# Side-chain swaps in a minibinder against a cytochrome C biogenesis protein

The target is the cytochrome C biogenesis protein of Variovorax paradoxus.

Target sequence: MMLQRLAKGIQSPLCKRFARRQILTAVAGSFISWTAVHKPACAESLLETFFKRRAADDFLPPEKAFRLRIFPSGRTSLTAVLEPSPGYYLYRDRIQFSVIDSPGVSIRSATLPKGEAKKDPNFGWTDVFRKTVEVPLELDRTASARKVKVRAIYQGCEEKRGVCYPPTTAEFILDLPNSS

Starting binder sequence: QDFEKYFDEDGNARPEYPEDVLQMYLKLQLFLKETAGGGISPEERAELKEIYPFMFDALMRAQQ

All structures and binding outcomes here are computed predictions, not measurements.

## p.Leu28Tyr and p.Phe31Leu

The variant with p.Leu28Tyr and p.Phe31Leu shows essentially no change in predicted affinity. On binder helix 2, Tyr28 loses leucine's contact with target Phe51, while Leu31 picks up Phe51 in place of Leu46. The hydrophobic patch stays largely covered, which may explain the tie. The starting design remains the running best.

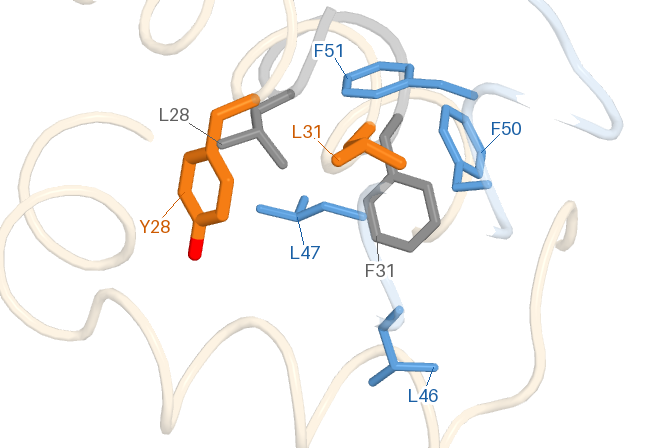
The p.Leu28Tyr and p.Phe31Leu swaps near target Leu46, Leu47, Phe50 and Phe51, with old side chains gray, new ones orange and target residues blue. Only one of the repeated predictions is pictured each time, with dashes for its possible hydrogen bonds; only those that persist from model to model count as bonds in the text.

## p.Leu22Ile and p.Glu50Asp

Were the binder to take on p.Leu22Ile and p.Glu50Asp, predicted binding would stay about the same. Ile22, on helix 2, meets target Pro62, Tyr165 and Pro166 as leucine does, and neither acid at position 50, on helix 3, holds a stable contact. Neither conservative swap is kept.

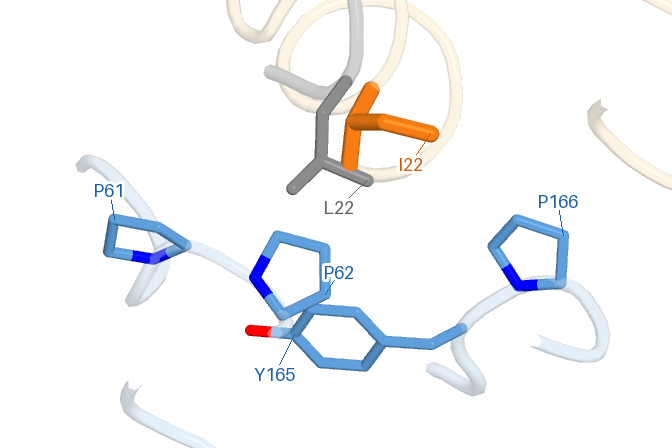
The p.Leu22Ile swap beside target Pro61, Pro62, Tyr165 and Pro166.

## p.Tyr17Met and p.Glu47Arg

With p.Tyr17Met and p.Glu47Arg, the modelled complex seems more tightly bound. Binder Tyr17 grazes target Pro62, Pro166 and Thr168, and binder Glu47 rests on target Leu14, yet neither replacement makes a lasting contact. Although binder Glu19 now reaches target Pro61, the contacts do not clearly explain the gain. This variant becomes the running best.

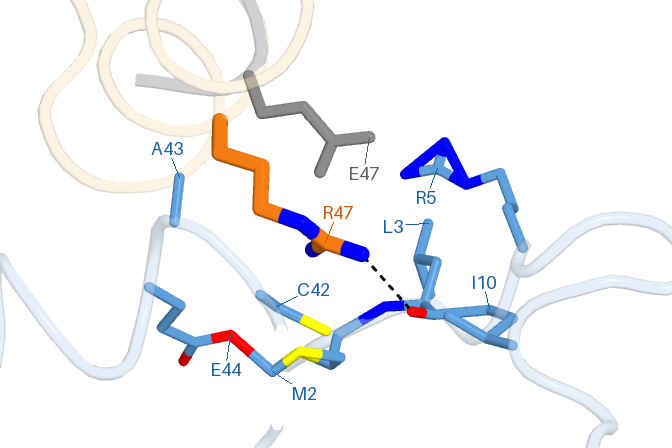
The p.Glu47Arg swap, with the old binder overlaid on the new pose, near target Arg5, Ile10 and Glu44.

## p.Leu22Phe and p.Lys27Leu

With p.Leu22Phe and p.Lys27Leu, the binder is expected to bind less tightly. Phe22 keeps leucine's partners, but Leu27 retains only target Phe51, losing lysine's contact with Phe59 and hydrogen bond to the Arg54 backbone. Binder Gln23 also loses its bond to the target Phe59 backbone. Weaker polar anchoring is a plausible cause, and both swaps are dropped.

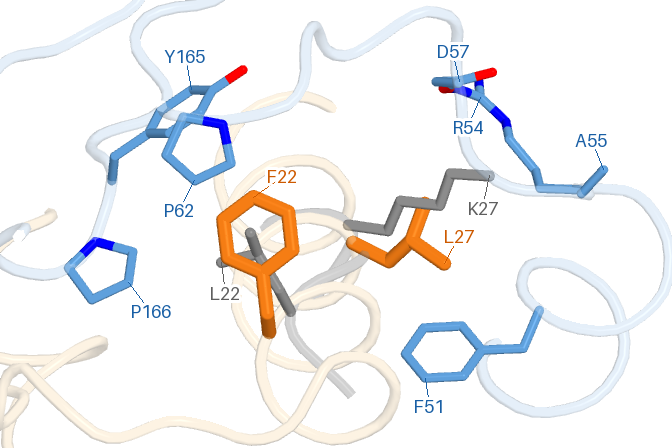
The p.Leu22Phe and p.Lys27Leu swaps with target Phe51, Arg54, Pro62 and Tyr165.

## p.Leu28Phe and p.Tyr52Gln

Judged against the running best, p.Leu28Phe with p.Tyr52Gln confers no real change in predicted binding. Binder Phe28 sits more fully on target Leu47 and Phe51 than leucine does, while Gln52 only brushes Leu47, which tyrosine covers. These changes may offset each other, and neither is retained.

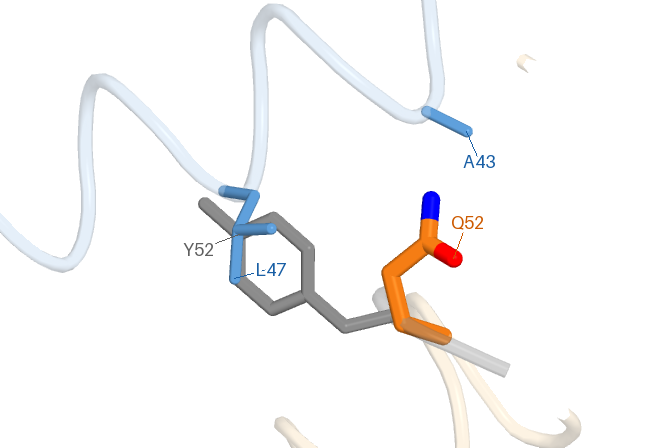
The p.Tyr52Gln swap near target Ala43 and Leu47, with the old binder overlaid on the new pose.

## p.Gln29Phe and p.Leu30Asp

Grafting p.Gln29Phe and p.Leu30Asp onto the running best greatly loosens its predicted grip. No reliable pose emerges, so any explanation rests on the old contacts. Phenylalanine cannot reproduce a side-chain hydrogen bond from binder Gln29 to the target Cys164 backbone. Aspartate would put a charge where binder Leu30 meets target Phe50, Arg161 and Val163. Either could be responsible, and both are discarded.

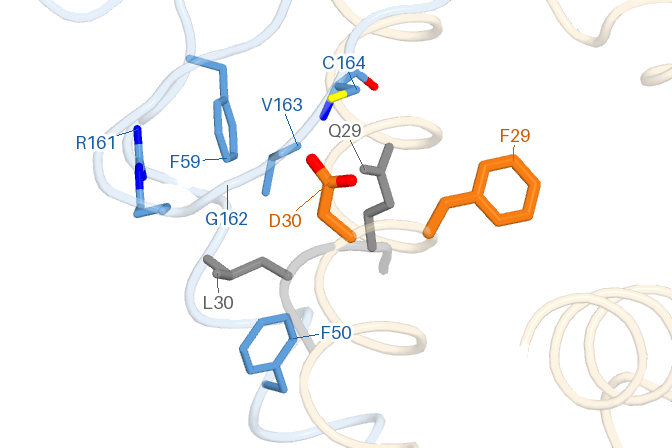
The p.Gln29Phe and p.Leu30Asp variant laid onto the earlier pose, with target Phe50, Arg161, Val163 and Cys164.

## p.Leu22Gln and p.Glu44Lys

The variant with p.Leu22Gln and p.Glu44Lys has about the same computed affinity. Binder Gln22 keeps target Pro62 and Pro166 but gives up Tyr165, and Lys44 loses glutamate's faint contact with target Leu46. Position 22 appears to tolerate a polar residue. The running best stands.

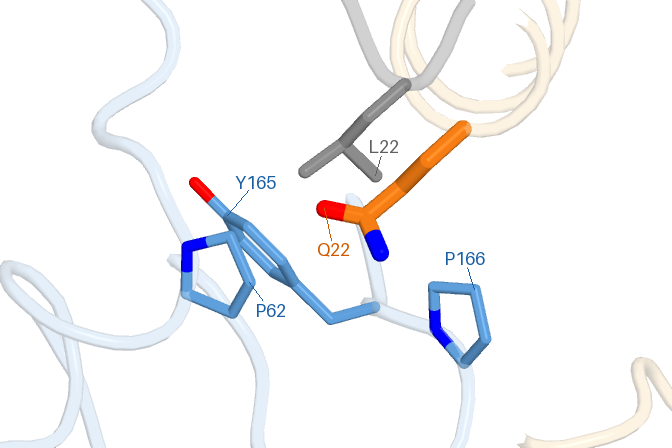
The p.Leu22Gln swap beside target Pro62, Tyr165 and Pro166.

## p.Tyr25Met and p.Leu26Met

Were the binder to adopt p.Tyr25Met and p.Leu26Met, modelled binding would hardly change. Met25 loses tyrosine's contact with target Pro166. Met26 keeps leucine's target partners Phe59, Val163 and Tyr165 and adds Cys164, suggesting that a flexible hydrophobic chain fits this pocket. Neither swap is carried forward.

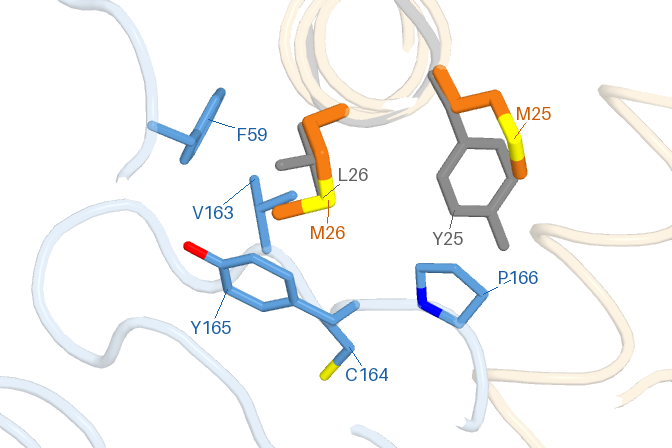
The p.Tyr25Met and p.Leu26Met swaps with target Phe59 and Val163 through Pro166.

## p.Leu48Tyr and p.Ile51Tyr

With p.Leu48Tyr and p.Ile51Tyr, the predicted complex seems about as tightly bound. On binder helix 3, Tyr48 lies against target Leu47 as leucine does, and Tyr51 newly reaches target Ala43. The extra contact brings no evident benefit, and the pair is set aside.

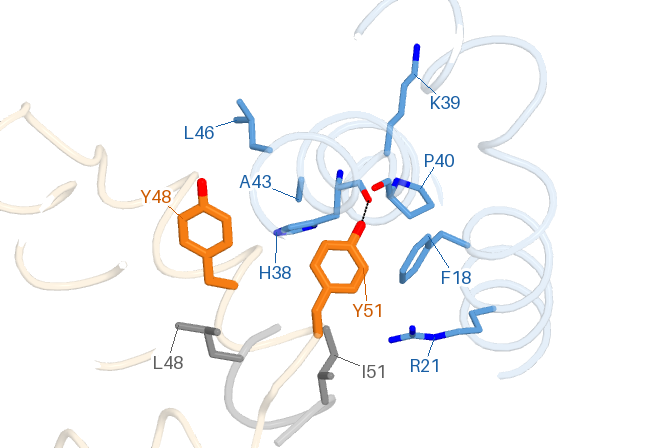
The p.Leu48Tyr and p.Ile51Tyr swaps near target Pro40, Ala43 and Leu46.

## p.Leu30Ala and p.Glu50Trp

With p.Leu30Ala and p.Glu50Trp, the binder is expected to bind about as tightly. Ala30 loses target Phe50 and only skims Arg161 and Val163, while binder Trp50 finds no stable partner. Leucine's bulk thus seems dispensable, so any harm from the earlier Asp30 more likely reflects its charge. The running best is unchanged.

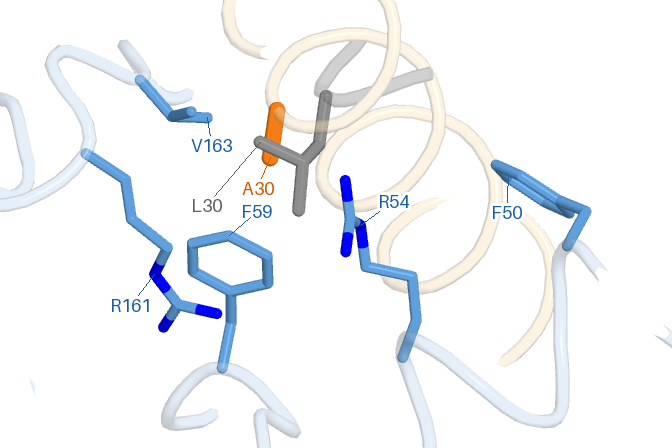
The p.Leu30Ala swap among target Phe50, Arg54, Phe59, Arg161 and Val163.

## p.Gln23Arg and p.Leu26Tyr

Judged against the running best, p.Gln23Arg with p.Leu26Tyr confers sharply diminished predicted binding. Binder Arg23 merely grazes target Ala56, giving up glutamine's packing and backbone hydrogen bond with Phe59. Binder Tyr26 keeps leucine's partners, but its larger ring may crowd the pocket as the pose shifts. The two effects cannot be separated, and both swaps are rejected.

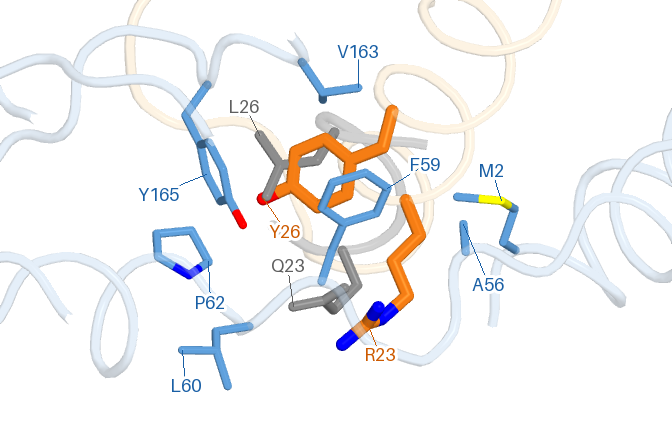
The p.Gln23Arg and p.Leu26Tyr swaps with target Ala56, Phe59, Val163 and Tyr165.

## p.Tyr25Glu and p.Lys33Arg

Grafting p.Tyr25Glu and p.Lys33Arg onto the running best loosens its modelled grip. Binder Glu25 retains little of tyrosine's contact with target Pro166, while Arg33 stays on target Gly162 and adds a hydrogen bond to its backbone. Since Met25 loses the proline contact without evident cost, a charge beside that nonpolar ring may be the problem, though arginine could contribute. Neither swap is kept.

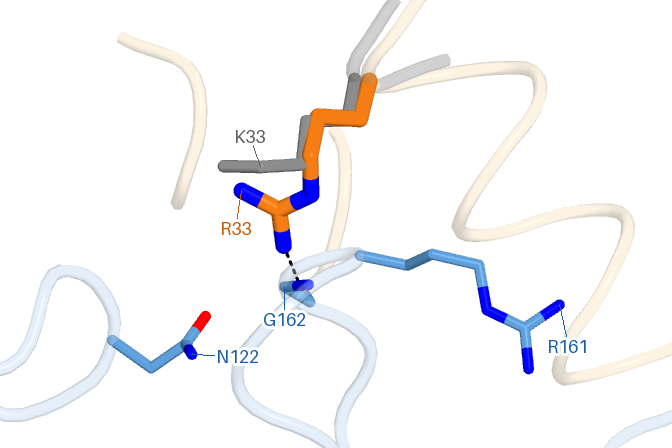
The p.Lys33Arg swap near target Asn122, Arg161 and Gly162.

## p.Ala13Val and p.Leu26Glu

The variant with p.Ala13Val and p.Leu26Glu shows a large loss in predicted affinity. It cannot be placed reliably on the target. In the running best, loop residue Ala13 touches target Pro166, and Leu26 sits among target Phe59, Val163 and Tyr165. Burying a carboxylate there is the likelier cause, although valine is not tested alone. The pair is discarded.

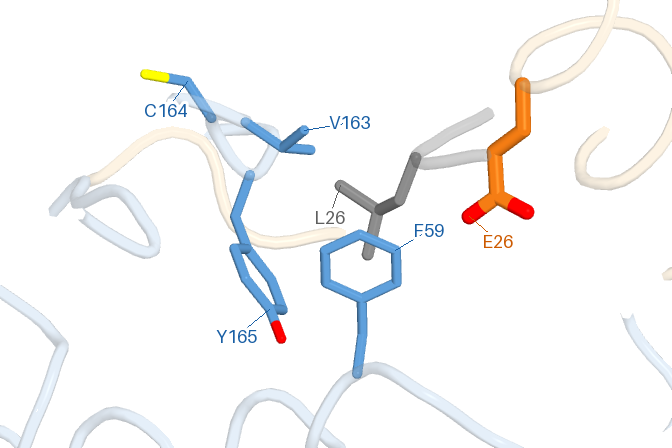
The p.Leu26Glu swap laid onto the earlier pose, with target Phe59, Val163, Cys164 and Tyr165.

## p.Glu19Arg and p.Arg47Glu

Were the binder to take on p.Glu19Arg and p.Arg47Glu, predicted binding would be little altered. Arg19 stays on target Pro61 and adds a salt bridge to Glu63. Unlike arginine, binder Glu47 touches target Ser45 and Leu46, hydrogen bonding to the latter's backbone. Competition from water may limit the value of these polar contacts. The running best stands.

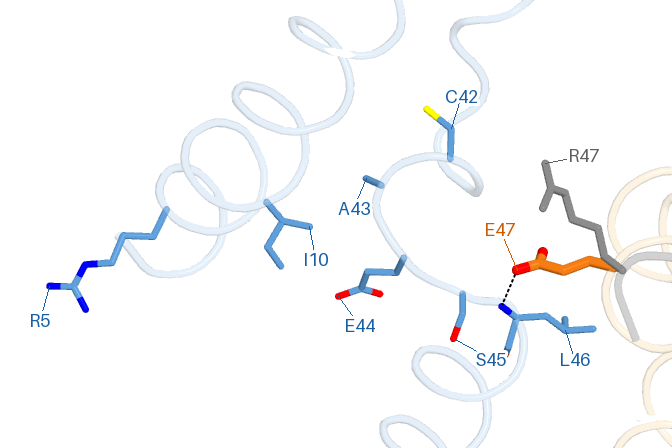
The p.Arg47Glu swap near target Glu44, Ser45 and Leu46.

## p.Glu50Ala and p.Pro53Ala

With p.Glu50Ala and p.Pro53Ala, the computed complex seems far more tightly bound. Contacts do not explain this: binder Glu50 only brushes target Arg5, and neither Pro53 nor the new alanines engage the target steadily. Alanine favors helices, so the pair may stabilize or reposition helix 3, consistent with a shift in pose. This variant becomes the running best.

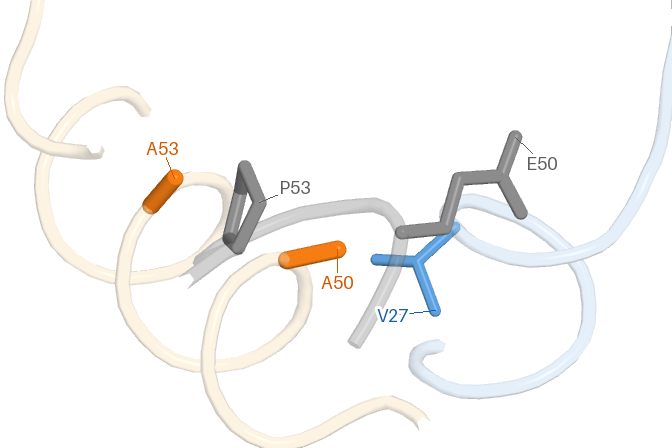
The p.Glu50Ala and p.Pro53Ala swaps with target Val27, the old binder overlaid on the new pose.

## p.Pro18Val and p.Arg47Glu

With p.Pro18Val and p.Arg47Glu, the binder is expected to bind more tightly. Position 18 has no stable contact before or after, whereas the restored Glu47 regains target Leu14. The pose shifts, bringing binder Phe3 onto target Leu6 and binder Phe54 onto target Met2 and Leu6. This hydrophobic packing may underlie the gain, but neither swap can be credited alone. Both are kept.

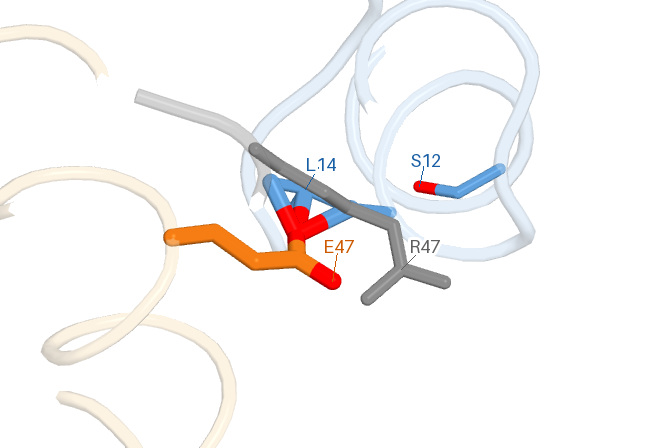
The p.Arg47Glu swap near target Ser12 and Leu14, with the old binder overlaid on the new pose.

## The resulting design and what the predictions favor

The best design carries p.Tyr17Met, p.Pro18Val, p.Glu50Ala and p.Pro53Ala. It is predicted to bind far better than the starting design, through a confidently modelled interface.

Final binder sequence: QDFEKYFDEDGNARPEMVEDVLQMYLKLQLFLKETAGGGISPEERAELKAIYAFMFDALMRAQQ

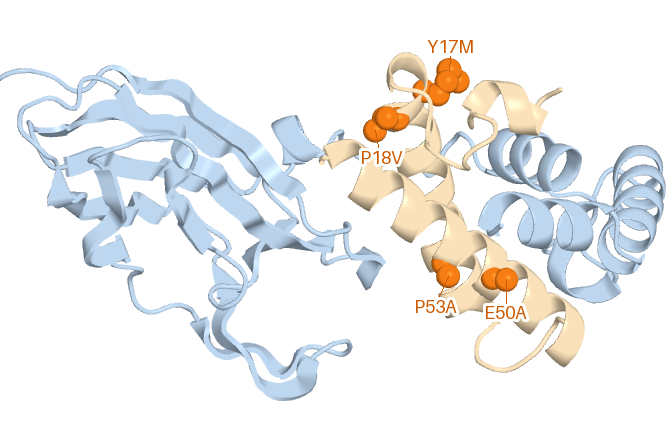
The whole final complex, with the target pale blue, the binder pale orange and side chains that differ from the start as orange spheres.

Binder helix 2 carries the core of the interface. The predictions favor leucine or methionine at position 26, against target Phe59, Val163 and Tyr165. Around it, they favor keeping Gln23, Lys27 and Gln29, which hydrogen bond to the target backbone at Phe59, Arg54 and Cys164, respectively. Binder positions 25 and 30 appear to suit uncharged residues, while 22 and 28 are fairly permissive.

Binder Phe3 and Phe54 extend the final interface onto the target's N-terminal helix. The predicted gains accompany swaps with little direct contact, notably pairs that replace a helical proline, whereas simply adding a salt bridge or aromatic contact brings no clear benefit.

Because all swaps come in pairs, individual effects remain inferences. With that caveat, the predictions favor avoiding acids at binder positions 25, 26 and 30, a bulky ring at 26, and the removal of side chains that bond to the target backbone.